The target is 2-amino-4-hydroxy-6-hydroxymethyldihydropteridine pyrophosphokinase from Bartonella.

Target sequence: MKAWLGLGGNIGDVCSTFKNALTFLQETNELIVLTSSHLYKTSPWGRVDQNDFLNLCLLIETTLDPEKLLDKCLYVEKKSGRQRIEKWGPRTLDIDILAYENISYLKTEKLTLPHPFLTERAFVLRPLNDIAPELIISGKTIRQWNAEVVDDNIEKLNFEFIV

Starting minibinder: SIRELAIMKAILKRILRALRRRFEEAKRSGDREESSRLWRLIRRVFNLYIRTEMELDAEEEAARQ

A model of the two together, with the target as the first chain:
């Protein structure tokens, strides 16, 4: 089954954190990464003392159902985040499940698919448009959603892991 | 060297792209044996790609010092 993941982080060497996370995600024979988006940088709101946020999206193939995939994502977050951040500080890595193949809607206590607010967030739509412009979420393609959401604080970086 | 690592990264990227296409074709045709083989190969080549990128980053950092 295909799924789309969103990665985000703003502390330390985020690029290295993302690269390690990609390795950890594929650590077992349950998941492969098929492609990744470009990196996107979001500047802090009027605060020069905060690090920029970096985001990317992944297309994966997995044998895990959505809840087991969530457990995997949480495991990788903890493995990557705990070594760099105090319990009370911001996380070095967030991994979100954005969508899952053949699931138009799912809600459990821990998981909502499609991810809540993905159609409203430029930092999700921009990278997701790189890898899944024809994916339909809530009746419209990602390309359509991406064109409708304006955000001047997001910059595409010329850096990518996989095309 | 930095140049050699950059070339290796580009080659691995092209290989991954081709393997992904073949994987999708194997899935469409219902060829489970081929898709399983390609799954394992994609995983190995991807891990090598990431390791190559990390080595390139380390070499570039060392060159700045």
């Amino acid at each position: 089954m295909k799924a789309w993941l969103g990665l985000g982080g703003n502390i330390g060497d985020v690029c290295s954190t993302f690269k390690n996370a990609l390795t950890f995600l594929q650590e077992t024979n349950e998941l492969i990464v098929l492609t990744s988006s470009h990196l996107y940088k979001t500047s802090p709101w009027g605060r020069v003392d905060q690090n920029d946020f970096l985001n990317l999206c992944l297309l994966i193939e997995t044998t895990l159902d959505p809840e087991k995939l969530l457990d995997k994502c949480l495991y990788v977050e903890k493995k990557s985040g705990r070594q760099r951040i105090e319990k009370w500080g911001p996380r070095t890595l967030d991994i979100d499940i954005l969508a899952y193949e053949n699931i138009s809607y799912l809600k459990t206590e821990k998981l909502t698919l499609p991810h809540p607010f993905l159609t409203e967030r430029a930092f999700v739509l921009r990278p997701l448009n790189d890898i899944a412009p024809e994916l339909i979420i809530s009746g419209k393609t990602i390309r359509q959603w991406n064109a409708e959401v304006v955000d001047d604080n997001i910059e595409k970086l010329n850096f990518e892991f996989i095309v | 060297s930095i140049r050699e690592l950059a070339i290796m990264k580009a080659i691995l990227k092209r290989i991954l792209r081709a393997l992904r296409r073949r994987f999708e074709e194997a899935k469409r045709s219902g060829d489970r044996e081929e898709s399983s083989r390609l799954w394992r190969l994609i995983r190995r080549v991807f891990n090598l790609y990431i390791r190559t990128e990390m080595e390139l980053d380390a070499e570039e950092e060392a060159a700045r010092q």

All structures and effects described here were computed, and none was measured in an experiment.

## Trial 1: F23E

F23E was predicted to weaken binding severely. In the starting design, F23 on the binder's first helix rested against the target's I32, L34 and E61. The variant could not be placed reliably on the target. Glutamate probably suited neither the two hydrophobic side chains nor the negative charge of E61.

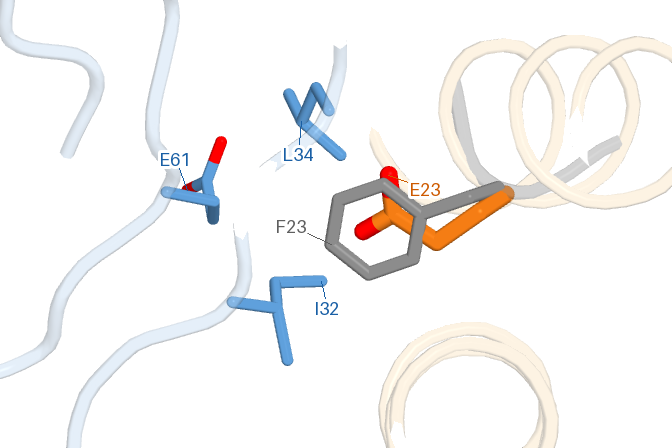
F23E overlaid on the starting pose near target I32, L34 and E61, with the old side chain gray, the new one orange and target residues blue. Dashes in these pictures mark polar contacts in a single prediction; the text follows the consensus of the predictions, so the two can differ.

## Trial 2: R43A

With R43A, predicted affinity fell sharply. From the second helix, R43 had hydrogen-bonded to the target backbone at Q26 and E27 while lying against N29 and I32. Alanine has neither the reach nor the donor groups for this, which may be why no dependable complex emerged.

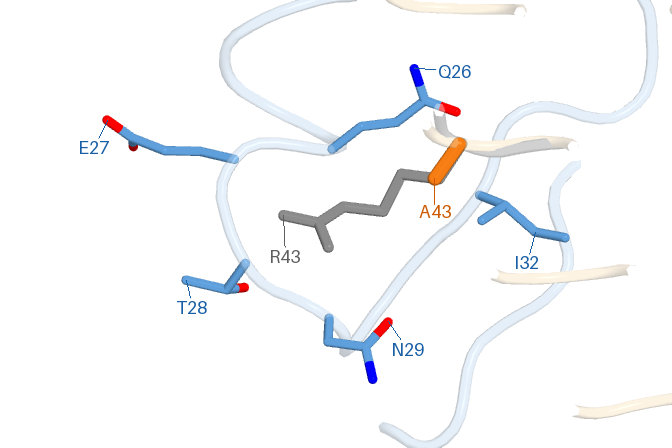
R43A overlaid on the starting pose beside target Q26, E27, T28, N29 and I32.

## Trial 3: N47S

N47S left predicted binding essentially unchanged. N47, on the second helix, only grazed the target's T23 and Q26, and serine made no lasting contact, so there was apparently little to lose. Binder R43 gained a hydrogen bond to the backbone of target T28, but the starting design remained the current lead.

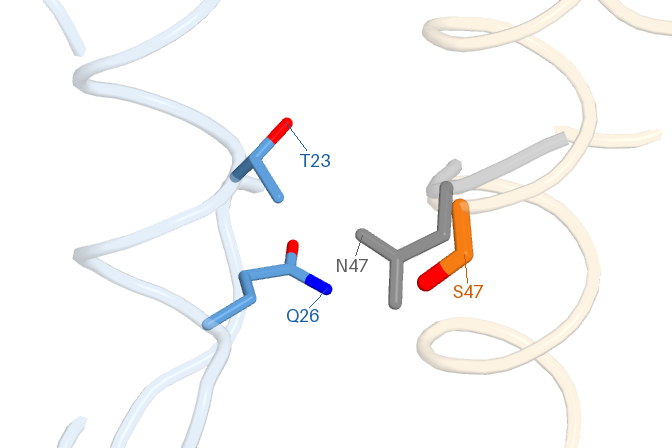
N47S beside target T23 and Q26.

## Trial 4: F46N

F46N was predicted to strengthen binding, and it was carried forward. The phenylalanine on the second helix had packed against the target's L22, Q26, V33 and I162. Asparagine stayed against Q26 and formed hydrogen bonds to it and to the V33 backbone. A compact amide seemed to serve these polar groups better than the ring had.

Nearby changes may also have helped: binder I50 reached target L22, while binder W39 gained contact with target T63 and a hydrogen bond to the N29 backbone.

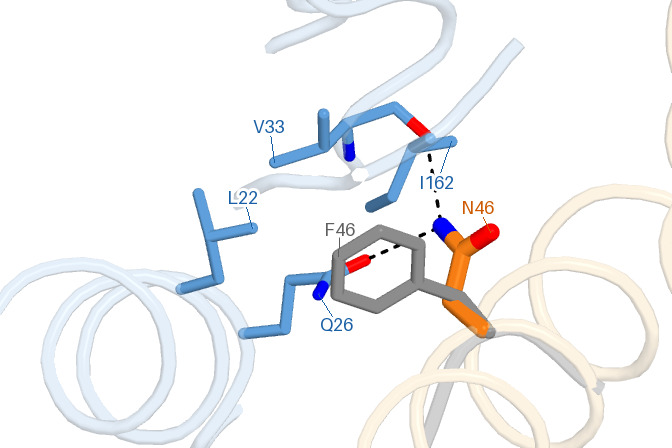
F46N among target L22, Q26, V33 and I162.

## Trial 5: E53D

Predicted affinity increased with E53D, which joined F46N in the current lead. Just before this substitution, E53 on the second helix lay against the target's K19 without pairing with its charge. Aspartate formed a salt bridge, suggesting that the shorter side chain positioned the carboxylate better.

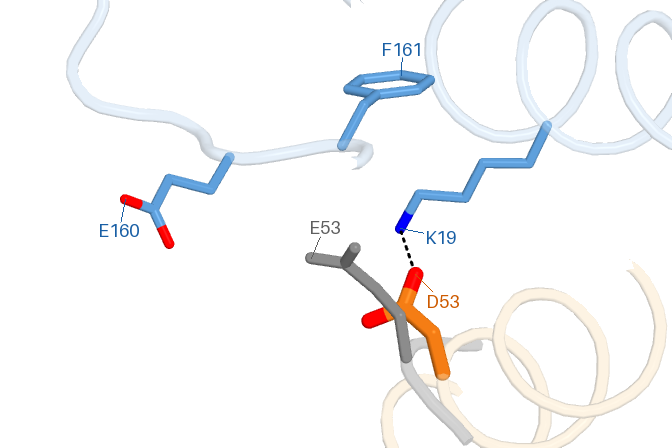
E53D with target K19, E160 and F161.

## Trial 6: R17H

R17H made no appreciable difference to predicted binding and was not kept. Arginine and histidine alike merely brushed the target's V163, consistent with this first-helix position lying at the margin of the interface.

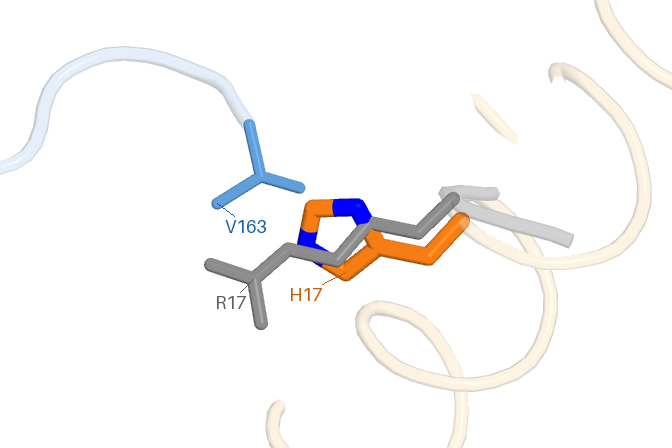
R17H near target V163.

## Trial 7: F23N

The F23N variant was expected to be a much weaker binder than the current lead. Its placement was too uncertain to assign contacts. Asparagine carries no charge, so repulsion was unlikely to be the whole problem at this position. Losing the broad ring against the target's I32, L34 and E61 could account for both this result and F23E.

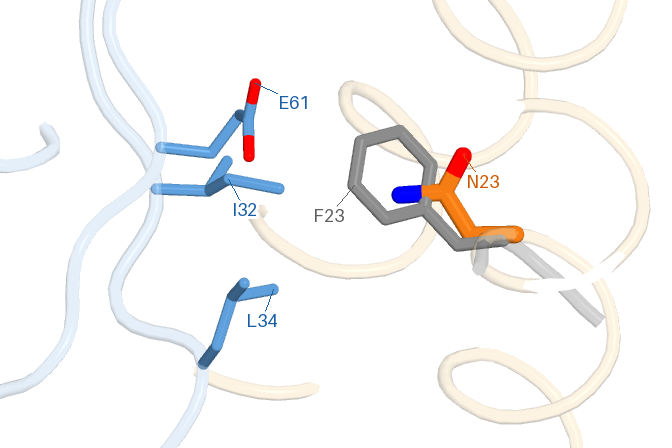
F23N overlaid on the current lead's pose near target I32, L34 and E61.

## Trial 8: I50H

I50H was predicted to diminish binding drastically. I50, on the second helix, had packed against K19 and L22 of a target helix, and the histidine variant gave no trustworthy pose. A flat, polar ring was probably a poor replacement for a branched hydrocarbon at this site.

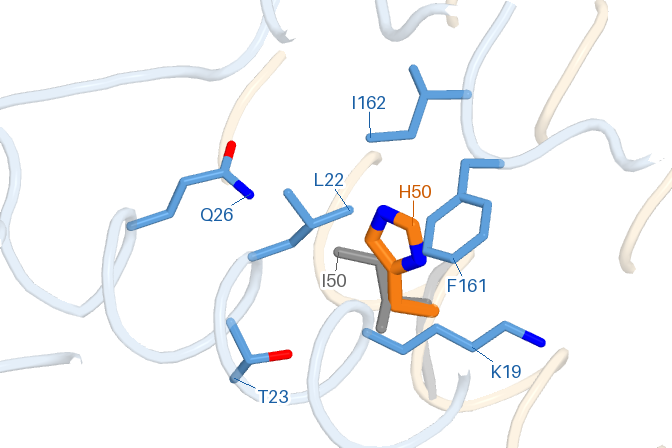
I50H overlaid on the current lead's pose among target K19, L22, T23, Q26, F161 and I162.

## Trial 9: M54L

M54L was predicted to boost binding and became part of the current lead, alongside F46N+E53D. Methionine, on the second helix, had touched the target's S16, K19 and N20, whereas leucine touched only S16 and K19. The contacts did not explain the gain, although leucine's lower flexibility and good fit to helices may have contributed.

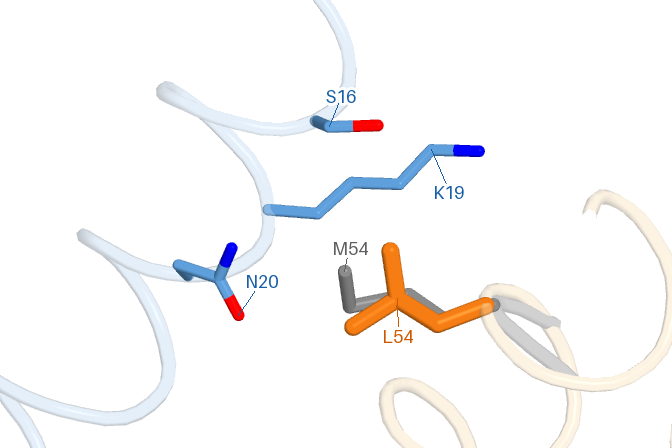
M54L beside target S16, K19 and N20.

## Trial 10: I50T

Predicted affinity decreased steeply with I50T. In the current lead, isoleucine contacted the target's K19, L22 and I162, but threonine retained only K19. Binder L54 also lost target S16, and binder R43 exchanged its packing against target Q26 for a hydrogen bond to the T28 backbone. Threonine branches like isoleucine but is smaller and polar, so the site appeared to need more hydrophobic surface than it offered.

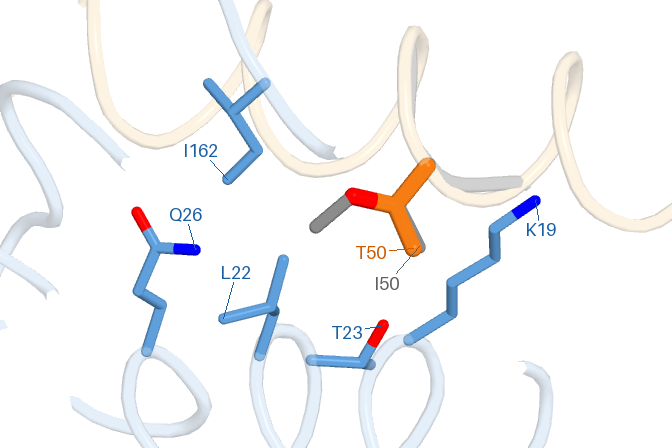
I50T among target K19, L22, T23, Q26 and I162.

## Trial 11: R17K

Predicted binding held level with R17K, and the current lead kept its arginine. Lysine preserved the charge but gave up the faint contact with the target's V163. Together with R17H, this suggested that position 17 contributed little.

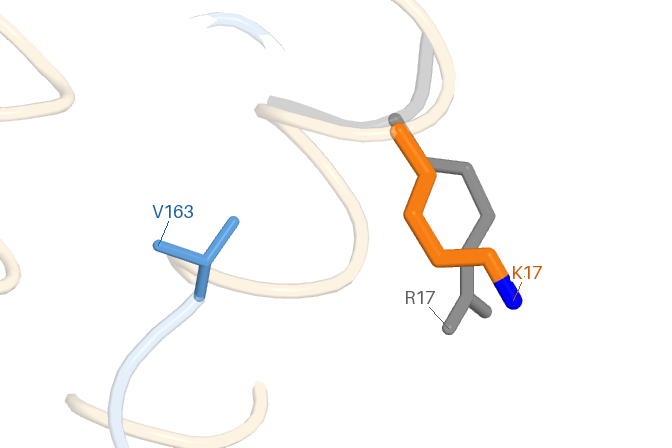
R17K near target V163.

## Trial 12: F23I

F23I was predicted to weaken binding greatly. No reliable complex was obtained, even though the side chain remained hydrophobic. Isoleucine may have been unable to span the target's I32, L34 and E61 as phenylalanine did, pointing to a need for the ring's size and shape.

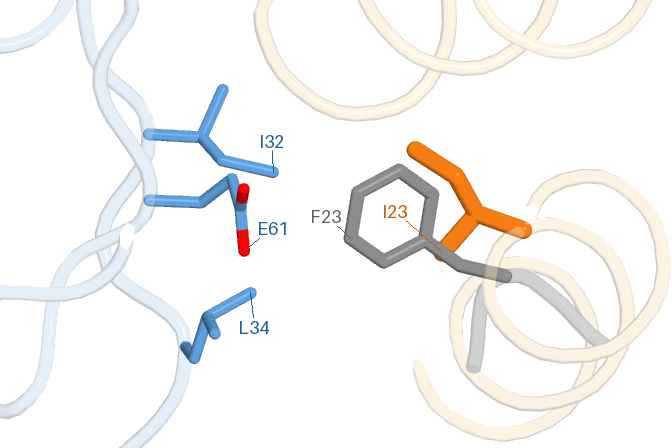
F23I overlaid on the current lead's pose near target I32, L34 and E61.

## Trial 13: N46Y

The N46Y variant was expected to be a weaker binder, so asparagine stayed. Tyrosine packed against the target's L22, Q26 and V33 and hydrogen-bonded to the V163 backbone, but gave up asparagine's bonds to Q26 and V33. Binder I50 lost target L22, and binder R43 lost a hydrogen bond to target N29.

New contacts from binder K13, R20 and W39 evidently did not compensate. As with phenylalanine, a ring here seemed to forfeit useful hydrogen bonds and keep I50 from L22.

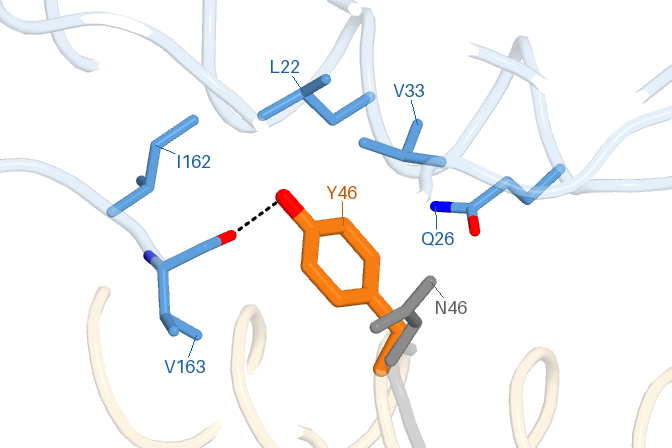
N46Y among target L22, Q26, V33, I162 and V163.

## Trial 14: N47L

N47L raised predicted affinity and was added to F46N+E53D+M54L in the current lead. Where asparagine had only skimmed the target's T23 and Q26, leucine packed against T23. A larger nonpolar side chain plausibly closed a gap that neither asparagine nor serine had filled.

The surroundings shifted too, so that contact may not have been the only cause. Binder W39, R43 and Y49 gained hydrogen bonds to target N29, the T28 backbone and the I162 backbone, respectively. Binder K13, F23 and W39 lost their respective packing against target V163, I32 and N29.

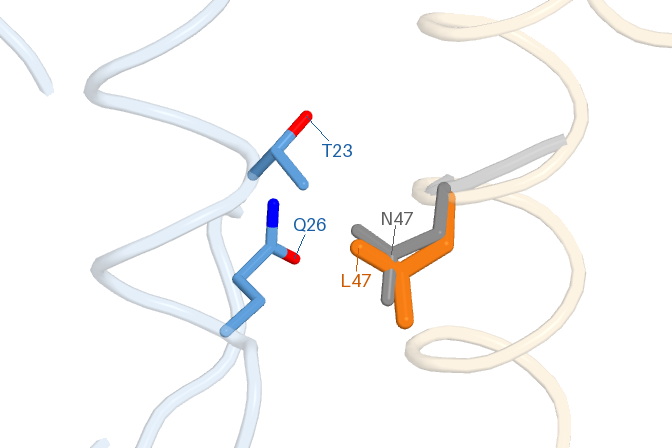
N47L beside target T23 and Q26.

## Trial 15: K13H

K13H had a neutral effect on predicted binding and was not adopted. Lysine, on the first helix, had formed a salt bridge with the target's E160. Histidine instead lay against V163 and hydrogen-bonded to its backbone. Binder I50 gained target I162, while binder Y49 lost its hydrogen bond to I162 and its packing against V163. These exchanges apparently balanced out.

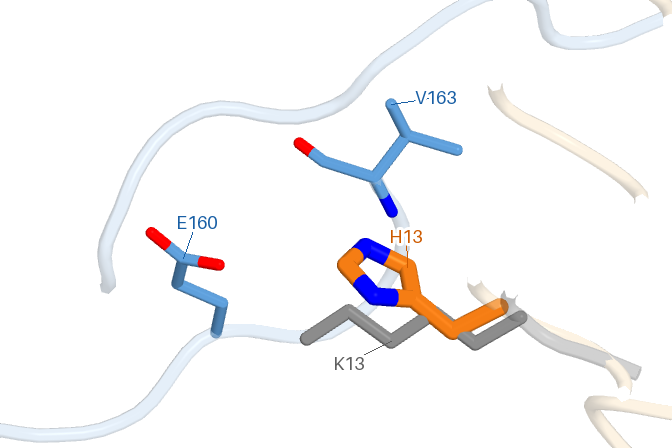
K13H with target E160 and V163.

## Trial 16: I50M

I50M was predicted to diminish binding, though less than histidine or threonine had. Methionine kept contact with the target's K19 and L22 and added I162, and binder K13 regained target V163. However, binder Y49 lost both its hydrogen bond to the I162 backbone and its contact with V163. Staying hydrophobic probably limited the damage, but the longer, more flexible chain may have disturbed its neighbor. Isoleucine was retained.

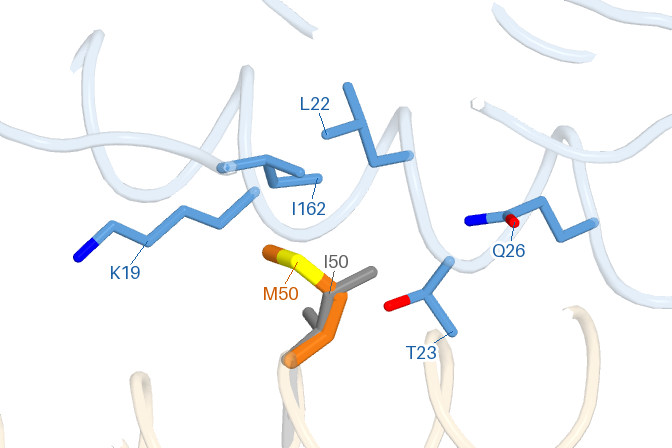
I50M among target K19, L22, T23, Q26 and I162.

## Trial 17: F23S

Predicted affinity decreased with F23S, and the current lead stood. Phenylalanine had still covered the target's L34 and E61, whereas serine made no persistent contact. The salt bridge from binder E24 to target K2 also disappeared, as did the hydrogen bond from binder W39 to target N29. Binder R43 and L47 gained contact with target Q26, and R43 bonded to N29.

Loss of the ring was again the likely cause. The contacts did not establish why the penalty was milder than for the other replacements, which had been made in earlier leads.

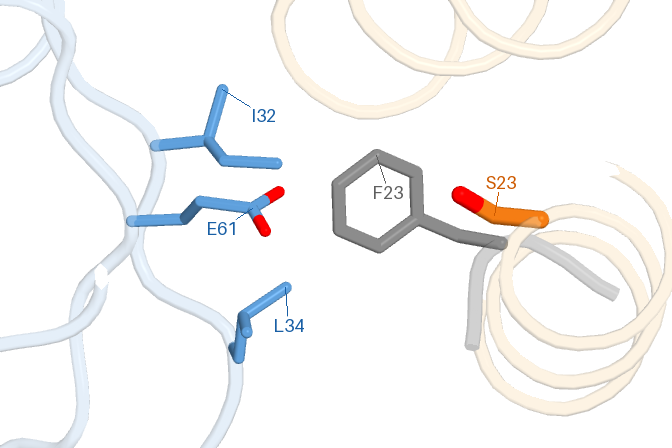
F23S near target I32, L34 and E61.

## The final design and what the target favors

The best design overall carried F46N+N47L+E53D+M54L, all on the second helix. It was expected to be a much stronger binder than the starting design, and its interface was modelled with confidence.

Final sequence: SIRELAIMKAILKRILRALRRRFEEAKRSGDREESSRLWRLIRRVNLLYIRTDLELDAEEEAARQ

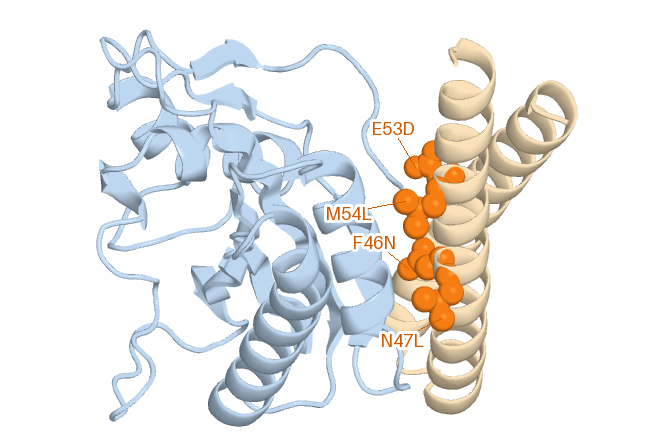
The final complex, with the target pale blue, the binder pale orange and the side chains that differ from the start as orange spheres.

The predictions favored keeping three binder residues: aromatic F23 over target L34 and E61, long, hydrogen-bonding R43 at the target backbone from Q26 to T28, and branched, hydrophobic I50 against target K19 and L22. They also favored a small amide at binder position 46 for target Q26 and V33, leucine at 47 against target T23, and aspartate at 53 with leucine at 54 around target K19.

Binder R20, W39, I42, Y49 and D57 also made contacts, but were never varied, so their preferences remained unknown. Positions 13 and 17 tolerated the substitutions tried. The predictions argued against removing the ring at 23, truncating R43, placing an aromatic residue at 46, or putting a polar or longer side chain at 50.